The binder covered a mostly helical face of PqqD, the pyrroloquinoline quinone biosynthesis peptide chaperone from Polyangiaceae, along with a neighbouring strand and loop. This surface mixed hydrophobic patches with several acidic side chains and a few basic ones. The binder was an antibody Fv, and every structure and outcome described here came from computation, not from experiment.

Target sequence: MIDGASVLRLGARVRLRHDPARGAFVLLAPERVLLLDSIAATILQSCDGQTSVDTMTNKLAETFAGERERIRADVMTLLQDLADKGLVVT

Starting Fv: VH: EVKLEESGAELVRPGASVTLSCAASGYTFAFFSMHWVKQPPVGGLEWIGTLAPSNGYTAYNQNFKGRATLTADKSSSTAYMELRSLTSEDSAVYYCTRGTYSLLLNSPSSPLPYWGQGTSVTVSS VL: DIQMTQSPSSLSASLGGKVTITCQSSQDTYGNVGWYQHKPGKGPRLLIHYASKLQPDIPSRFSGSGSGRDYSFSISNLEPEDTATYYCLQYDVYPLTFGAGTKLELK

Numbering is sequential along each chain. Binder residues are marked heavy or light, and all others belong to the target.

At the start, heavy Phe31 of CDR-H1 lay against Ile39, Leu60, Phe64, Ile71 and Asp74, while heavy Thr28 hydrogen-bonded to Asp74. CDR-H3 reached from Ala40 and Leu78 to the stretch from Leu34 to Asp37, and the light chain met Arg32, Asp84 and Lys85. Each step was built on and compared with the reference, the best design up to that point.

## Step 1: light Y30R

Light Y30R left the ranking about where it was. In CDR-L1, the tyrosine had only grazed Glu31 and Arg32. Arginine formed a salt bridge with Glu31 but brought its positive charge close to Arg32, so attraction and repulsion may have cancelled. The starting design remained the reference.

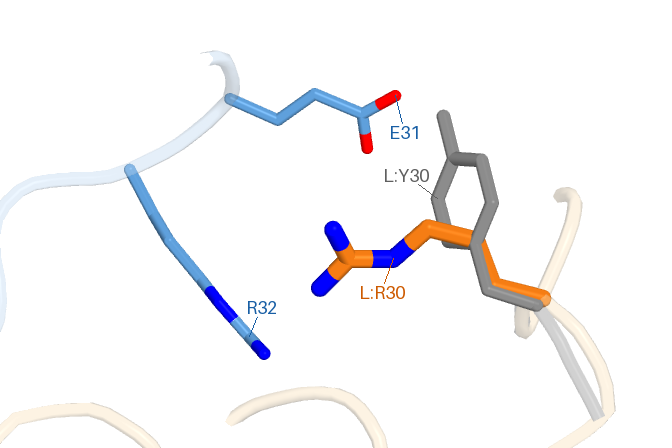
Light Y30R near Glu31 and Arg32, with the old binder laid onto the new pose, the old side chain in gray, the new one in orange and target residues in blue. In every panel, a dashed line is a polar contact in that particular model; the text counts only contacts that most of the models share.

## Step 2: heavy N55P, Y101K and L103I

With heavy N55P, Y101K and L103I together, the design ranked worse. In CDR-H3, heavy Tyr101 had rested on Ala40 and Leu78, and heavy Leu103 on Leu34 and Leu36; heavy Asn55 of CDR-H2 had only brushed Asp37. The mutant's pose was too uncertain for its contacts to be read. A charge in place of a ring against hydrophobic residues could have been costly, but no single mutation could be blamed, and none was kept.

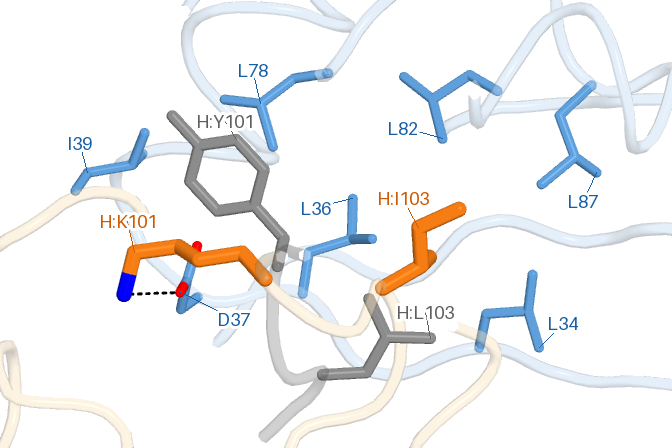
Heavy L103I and Y101K with Leu34, Leu36, Asp37, Ile39, Leu78, Leu82 and Leu87.

## Step 3: heavy P111A

Heavy P111A made no appreciable difference. This CDR-H3 proline had been at the fringe of Asp81, and alanine made no consistent contact with the target. Neither that touch nor the ring's rigidity seemed important, and the reference stood.

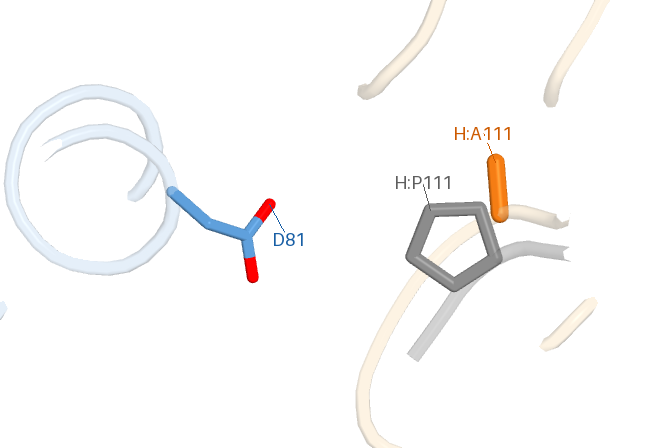
Heavy P111A beside Asp81.

## Step 4: heavy A30I

Predicted affinity held level with heavy A30I. In CDR-H1, alanine had touched Phe64, and the larger isoleucine reached Ile39 as well. Its neighbour heavy Phe31 lost contact with Leu60, however, so hydrophobic packing may have been redistributed with no net gain. Alanine stayed.

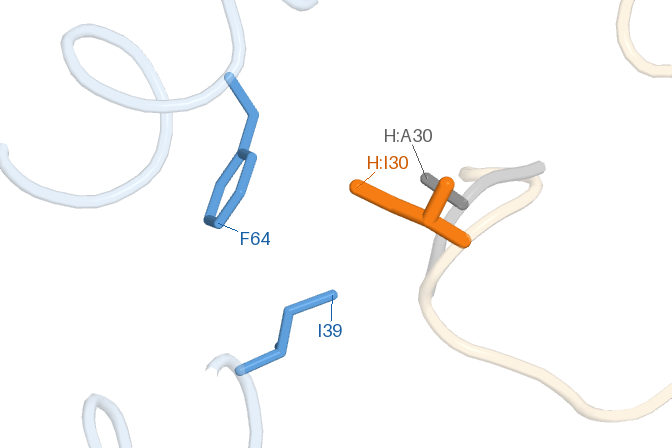
Heavy A30I with Ile39 and Phe64.

## Step 5: heavy F31H, L104I and N106A

The combination of heavy F31H, L104I and N106A ranked far worse. Heavy Phe31 had occupied the patch around Ile39, Leu60, Phe64 and Ile71. Heavy Leu104 had lain along Leu35, Leu36 and Asp37, with a backbone hydrogen bond to Leu35, which heavy Asn106 only skimmed. No reliable pose emerged for the mutant. A polar histidine in a hydrophobic patch and a β-branched residue against the strand were both plausible causes, but they were not tested separately. The set was discarded.

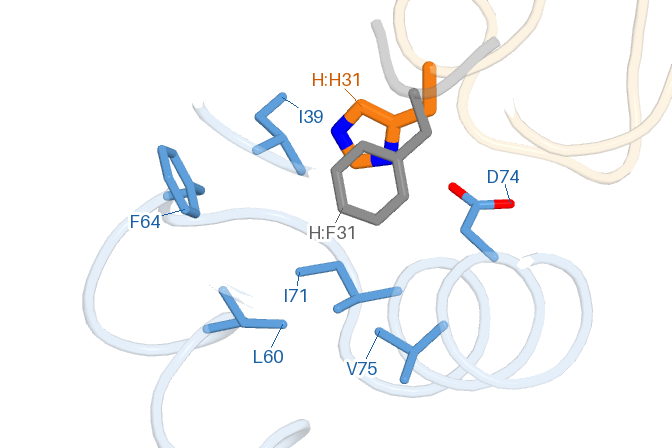
Heavy F31H with Ile39, Leu60, Phe64, Ile71, Asp74 and Val75.

## Step 6: heavy F32Y

The modelled interface deteriorated with heavy F32Y. This CDR-H1 phenylalanine had leaned on Asp74 and Thr77. Tyrosine gained a hydrogen bond to Asp74 but gave up Thr77. Heavy Phe31 picked up Val75 while losing Leu60 and Ile71, and heavy Ser109 lost its backbone hydrogen bond to Lys85. Accommodating the hydroxyl probably disturbed more than the new bond was worth, and phenylalanine was retained.

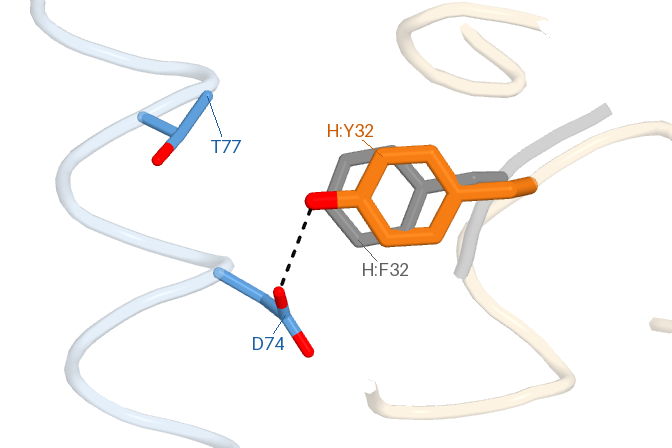
Heavy F32Y against Asp74 and Thr77.

## Step 7: heavy T100Q

Heavy T100Q ranked about level with the reference. The CDR-H3 threonine had made slight contact with Asp81. Glutamine extended to Thr77 and Leu78 too, but all these contacts were glancing, which may be why its extra length added nothing. It was not adopted.

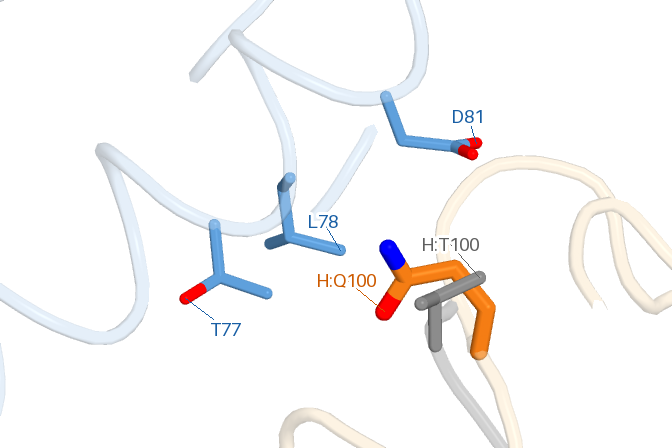
Heavy T100Q near Thr77, Leu78 and Asp81.

## Step 8: heavy N106E

After heavy N106E, predicted affinity was essentially unchanged. Asparagine had been marginally in touch with Leu35, and glutamate found no lasting partner. The new charge probably faced solvent, and the reference was kept.

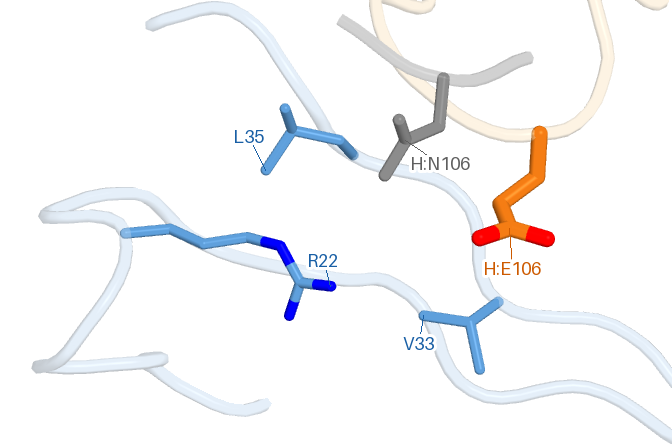
Heavy N106E with Arg22, Val33 and Leu35.

## Step 9: heavy G26P, S102G and L105Y

Together, heavy G26P, S102G and L105Y neither raised nor lowered the ranking. In CDR-H1, proline turned glycine's faint contact with Arg70 into packing and a backbone hydrogen bond. In CDR-H3, glycine grazed Asp37 as serine had, and tyrosine took over leucine's place on Leu35. Heavy Tyr101 also gained contact with Asp81 and a hydrogen bond to Lys85. The contacts did not explain why these additions brought no benefit, and the mutations were left behind.

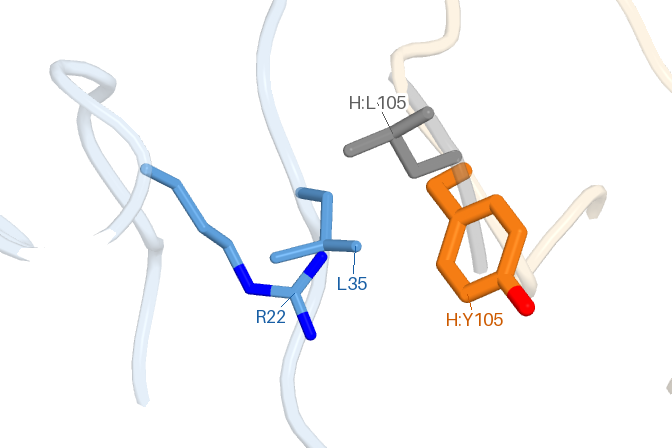
Heavy L105Y with Arg22 and Leu35.

## Step 10: heavy L105V

The design ranked much the same with heavy L105V. The shorter valine kept only a slight hold on Leu35, where leucine had packed, and heavy Ala30 lost contact with Phe64. Side-chain packing at heavy 105 therefore seemed to contribute little. The starting design was still the reference.

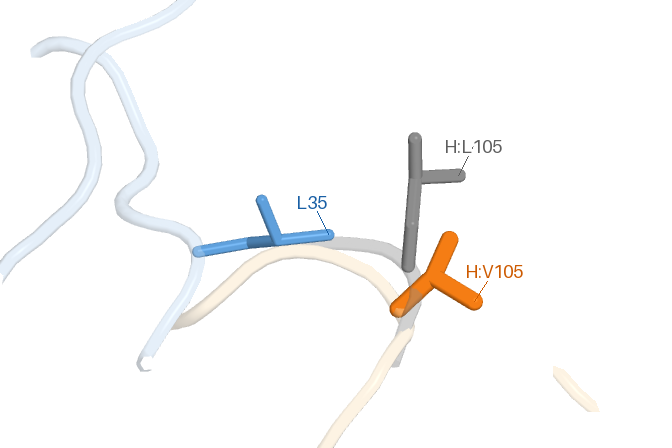
Heavy L105V beside Leu35.

## Step 11: heavy Y101S

Predicted affinity rose with heavy Y101S. Serine gave up the tyrosine's packing on Ala40 and Leu78, and instead sat against Asp81 and hydrogen-bonded to it. Heavy Leu103 now reached Ile39 and Ala40, and heavy Asn106 bonded to the backbone of Leu35, although light Tyr50 lost contact with Lys85. Removing the bulky ring probably let CDR-H3 settle differently, while leaving a hydroxyl suited to the carboxylate. This design became the reference.

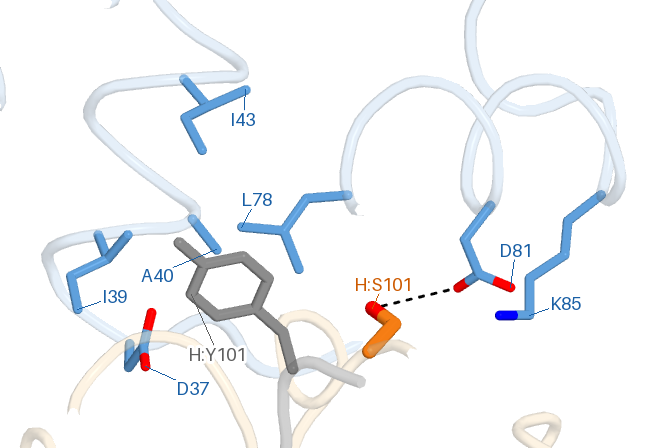
Heavy Y101S with Asp37, Ile39, Ala40, Ile43, Leu78, Asp81 and Lys85.

## Step 12: heavy S54Q, N55E and L105P

Adding heavy S54Q, N55E and L105P improved the modelled interface. In CDR-H2, heavy Ser54 had hydrogen-bonded to Asp37, whereas glutamine lay against Ile39 and Phe64. Heavy Asn55 had only brushed Asp37. Glutamate pressed against it, despite their like charges, and hydrogen-bonded to the backbone and side chain of Ser38. Carboxylates often suit the start of a helix, where backbone NH groups are exposed, and that may have offset the repulsion.

In this reference, heavy Leu105 had run along Leu35 to Asp37 with a backbone hydrogen bond to Leu35; proline kept only a faint contact with Leu35. Elsewhere, heavy Thr100, Leu104 and Ser107 gained packing on Thr77, Leu36 and Leu34, respectively, and heavy Ser109 lost its packing on Lys85. The gain could not be assigned to any one mutation, and all three were carried forward.

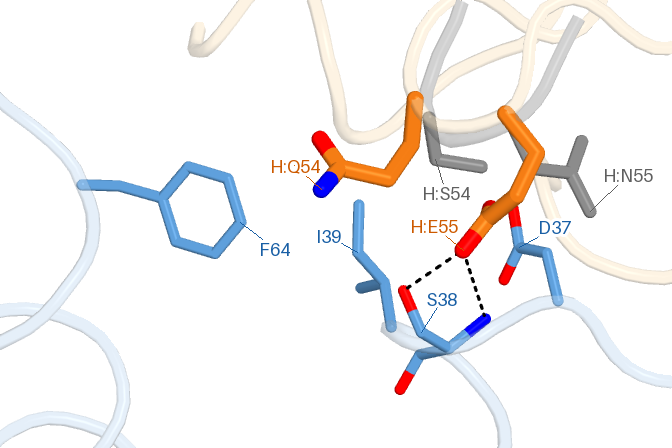
Heavy S54Q and N55E with Asp37, Ser38, Ile39 and Phe64.

## Step 13: light Y30L

Light Y30L had no clear effect on the ranking. Leucine skimmed Glu31 and Arg32 just as tyrosine had. Along with the earlier arginine, this suggested a peripheral position with little preference, and tyrosine stayed.

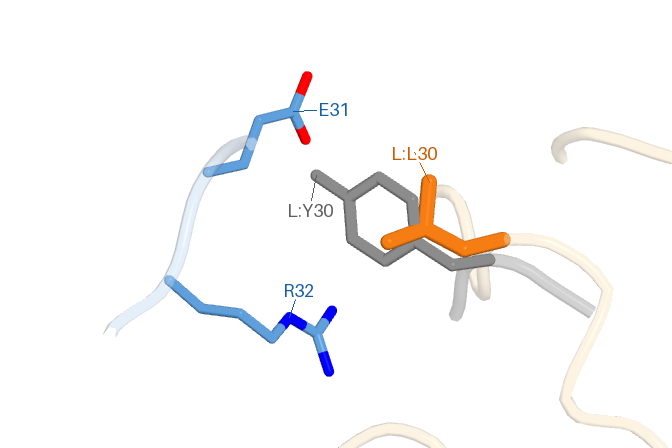
Light Y30L near Glu31 and Arg32.

## Step 14: heavy N106I

With heavy N106I, the modelled interface was no better and no worse. Asparagine had by now come to rest on Leu35, and isoleucine made no persistent contact. As with glutamate, losing the asparagine appeared to cost little. The reference did not change.

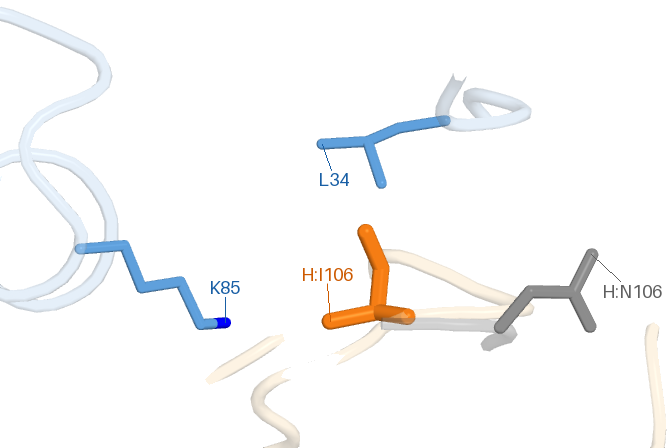
Heavy N106I with Leu34 and Lys85, the old binder laid onto the new pose.

## Step 15: light H49Y

The design carrying light H49Y ranked better. This framework histidine had hydrogen-bonded to Asp84 in the starting design, but in the reference it only grazed that residue, and so did tyrosine. The target contacts did not account for the gain; an indirect effect on the neighbouring loops was possible. The mutation joined the reference.

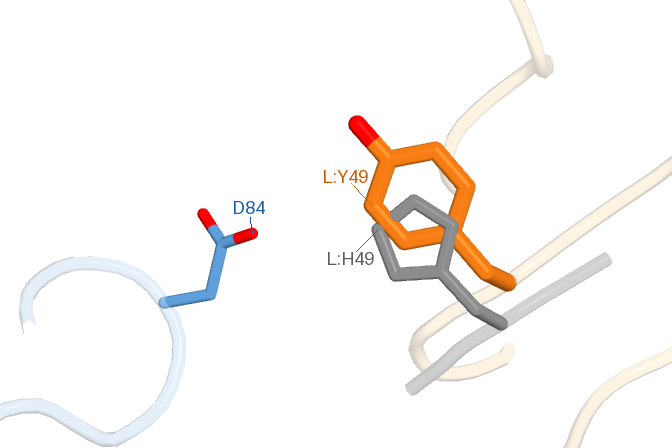
Light H49Y beside Asp84.

## Step 16: heavy S101R

Predicted affinity fell sharply with heavy S101R. In this reference, serine had sat loosely among Leu78, Asp81 and Lys85. Arginine formed a salt bridge with Asp81 and lay against Lys85, while heavy Thr100 lost its packing on Thr77 and heavy Leu103 its packing on Lys85. The long side chain probably crowded its neighbours, consistent with serine having outranked tyrosine, and its charge may have been unwelcome beside Lys85. Serine was retained.

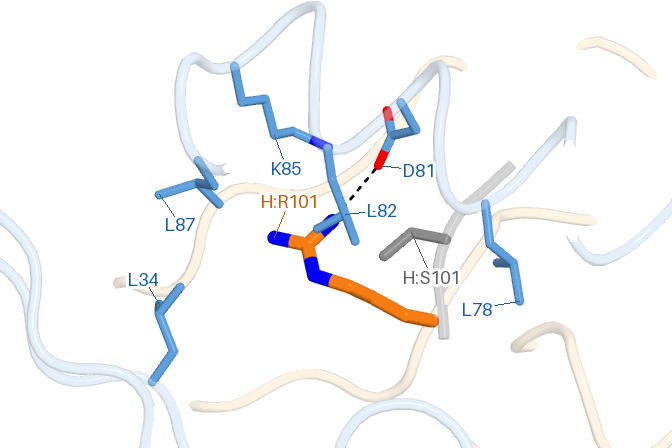
Heavy S101R with Leu34, Leu78, Asp81, Leu82, Lys85 and Leu87.

## Step 17: light D92Y

Light D92Y produced no real shift in rank. This CDR-L3 aspartate had begun with a salt bridge to Arg32 but no longer made a stable contact, so there was apparently little to lose. Tyrosine just reached Arg32, and heavy Leu104 regained its backbone hydrogen bond with Leu35. The mutation was not taken up.

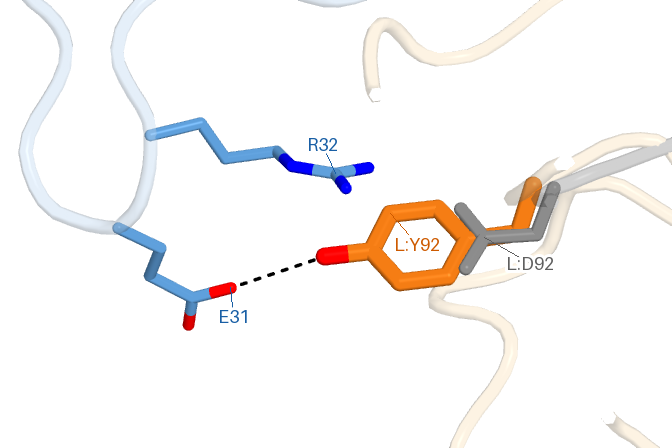
Light D92Y near Glu31 and Arg32.

## Step 18: heavy S102E

Heavy S102E ranked worse than the reference. Serine had made slight contacts with Asp37, Ile39, Ala40 and Leu78. Glutamate lay against Asp37, putting negative charges together without the hydrogen bonds to Ser38 that heavy Glu55 made. Uncompensated repulsion was a likely cause, and serine stayed.

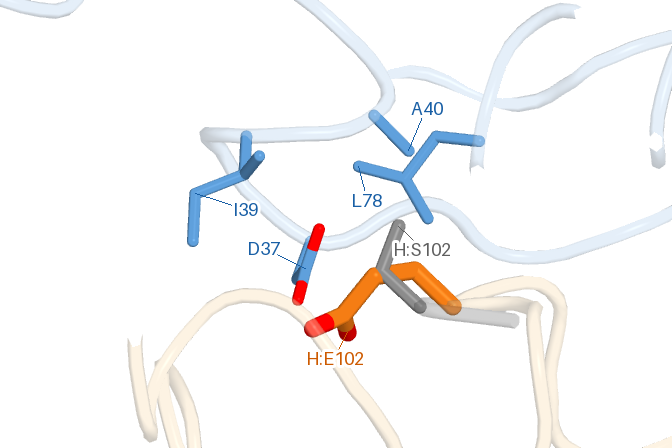
Heavy S102E with Asp37, Ile39, Ala40 and Leu78.

## The final design

The best design was the reference from step 15, carrying heavy S54Q, N55E, Y101S and L105P with light H49Y. It ranked far better than the start, and its interface was predicted with confidence.

Final Fv: VH: EVKLEESGAELVRPGASVTLSCAASGYTFAFFSMHWVKQPPVGGLEWIGTLAPQEGYTAYNQNFKGRATLTADKSSSTAYMELRSLTSEDSAVYYCTRGTSSLLPNSPSSPLPYWGQGTSVTVSS VL: DIQMTQSPSSLSASLGGKVTITCQSSQDTYGNVGWYQHKPGKGPRLLIYYASKLQPDIPSRFSGSGSGRDYSFSISNLEPEDTATYYCLQYDVYPLTFGAGTKLELK

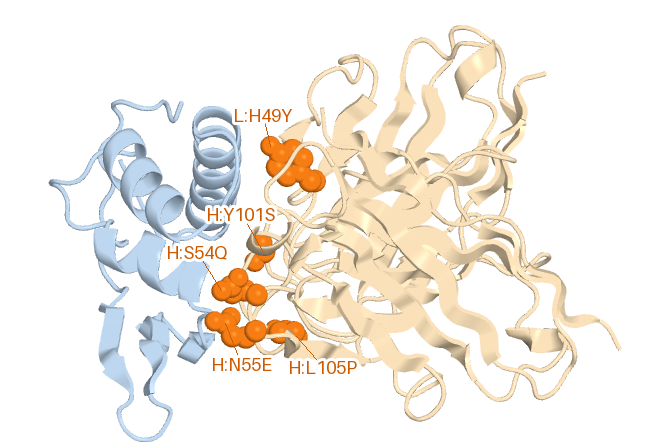
The final complex, with the target in pale blue, the binder in pale orange and the side chains that differ from the start as orange spheres.

## What the predictions favored

The predictions favored a hydrophobic core built on CDR-H1. Heavy Phe31 lay against Ile39, Leu60, Phe64, Ile71, Asp74 and Leu78, with heavy Phe32 beside it on Asp74, Thr77 and Leu78. In CDR-H3, heavy Leu103 met Leu82 and Lys85, and heavy Leu104 covered Leu35 to Asp37. Heavy 31, 103 and 104 were changed only in combinations, so the case for keeping them hydrophobic rested mainly on their contacts.

Around that core, the favored design had heavy Thr28 and Thr100 hydrogen-bonding to Asp74 and Asp81, the heavy Ser109 backbone bonding to Lys85, and light Lys53 pairing with Asp84. The predictions preferred a small serine at heavy 101, tyrosine at light 49, and heavy Gln54, Glu55 and Pro105 as a set. Light 30 and 92 and heavy 30, 100, 106 and 111 tolerated the single mutations tried without gaining from them.

The predictions argued against a large side chain at heavy 101, an added hydroxyl at heavy 32 and an acid at heavy 102 beside Asp37. On this surface, they did not reward a new salt bridge or hydrogen bond when it came at the expense of the surrounding packing.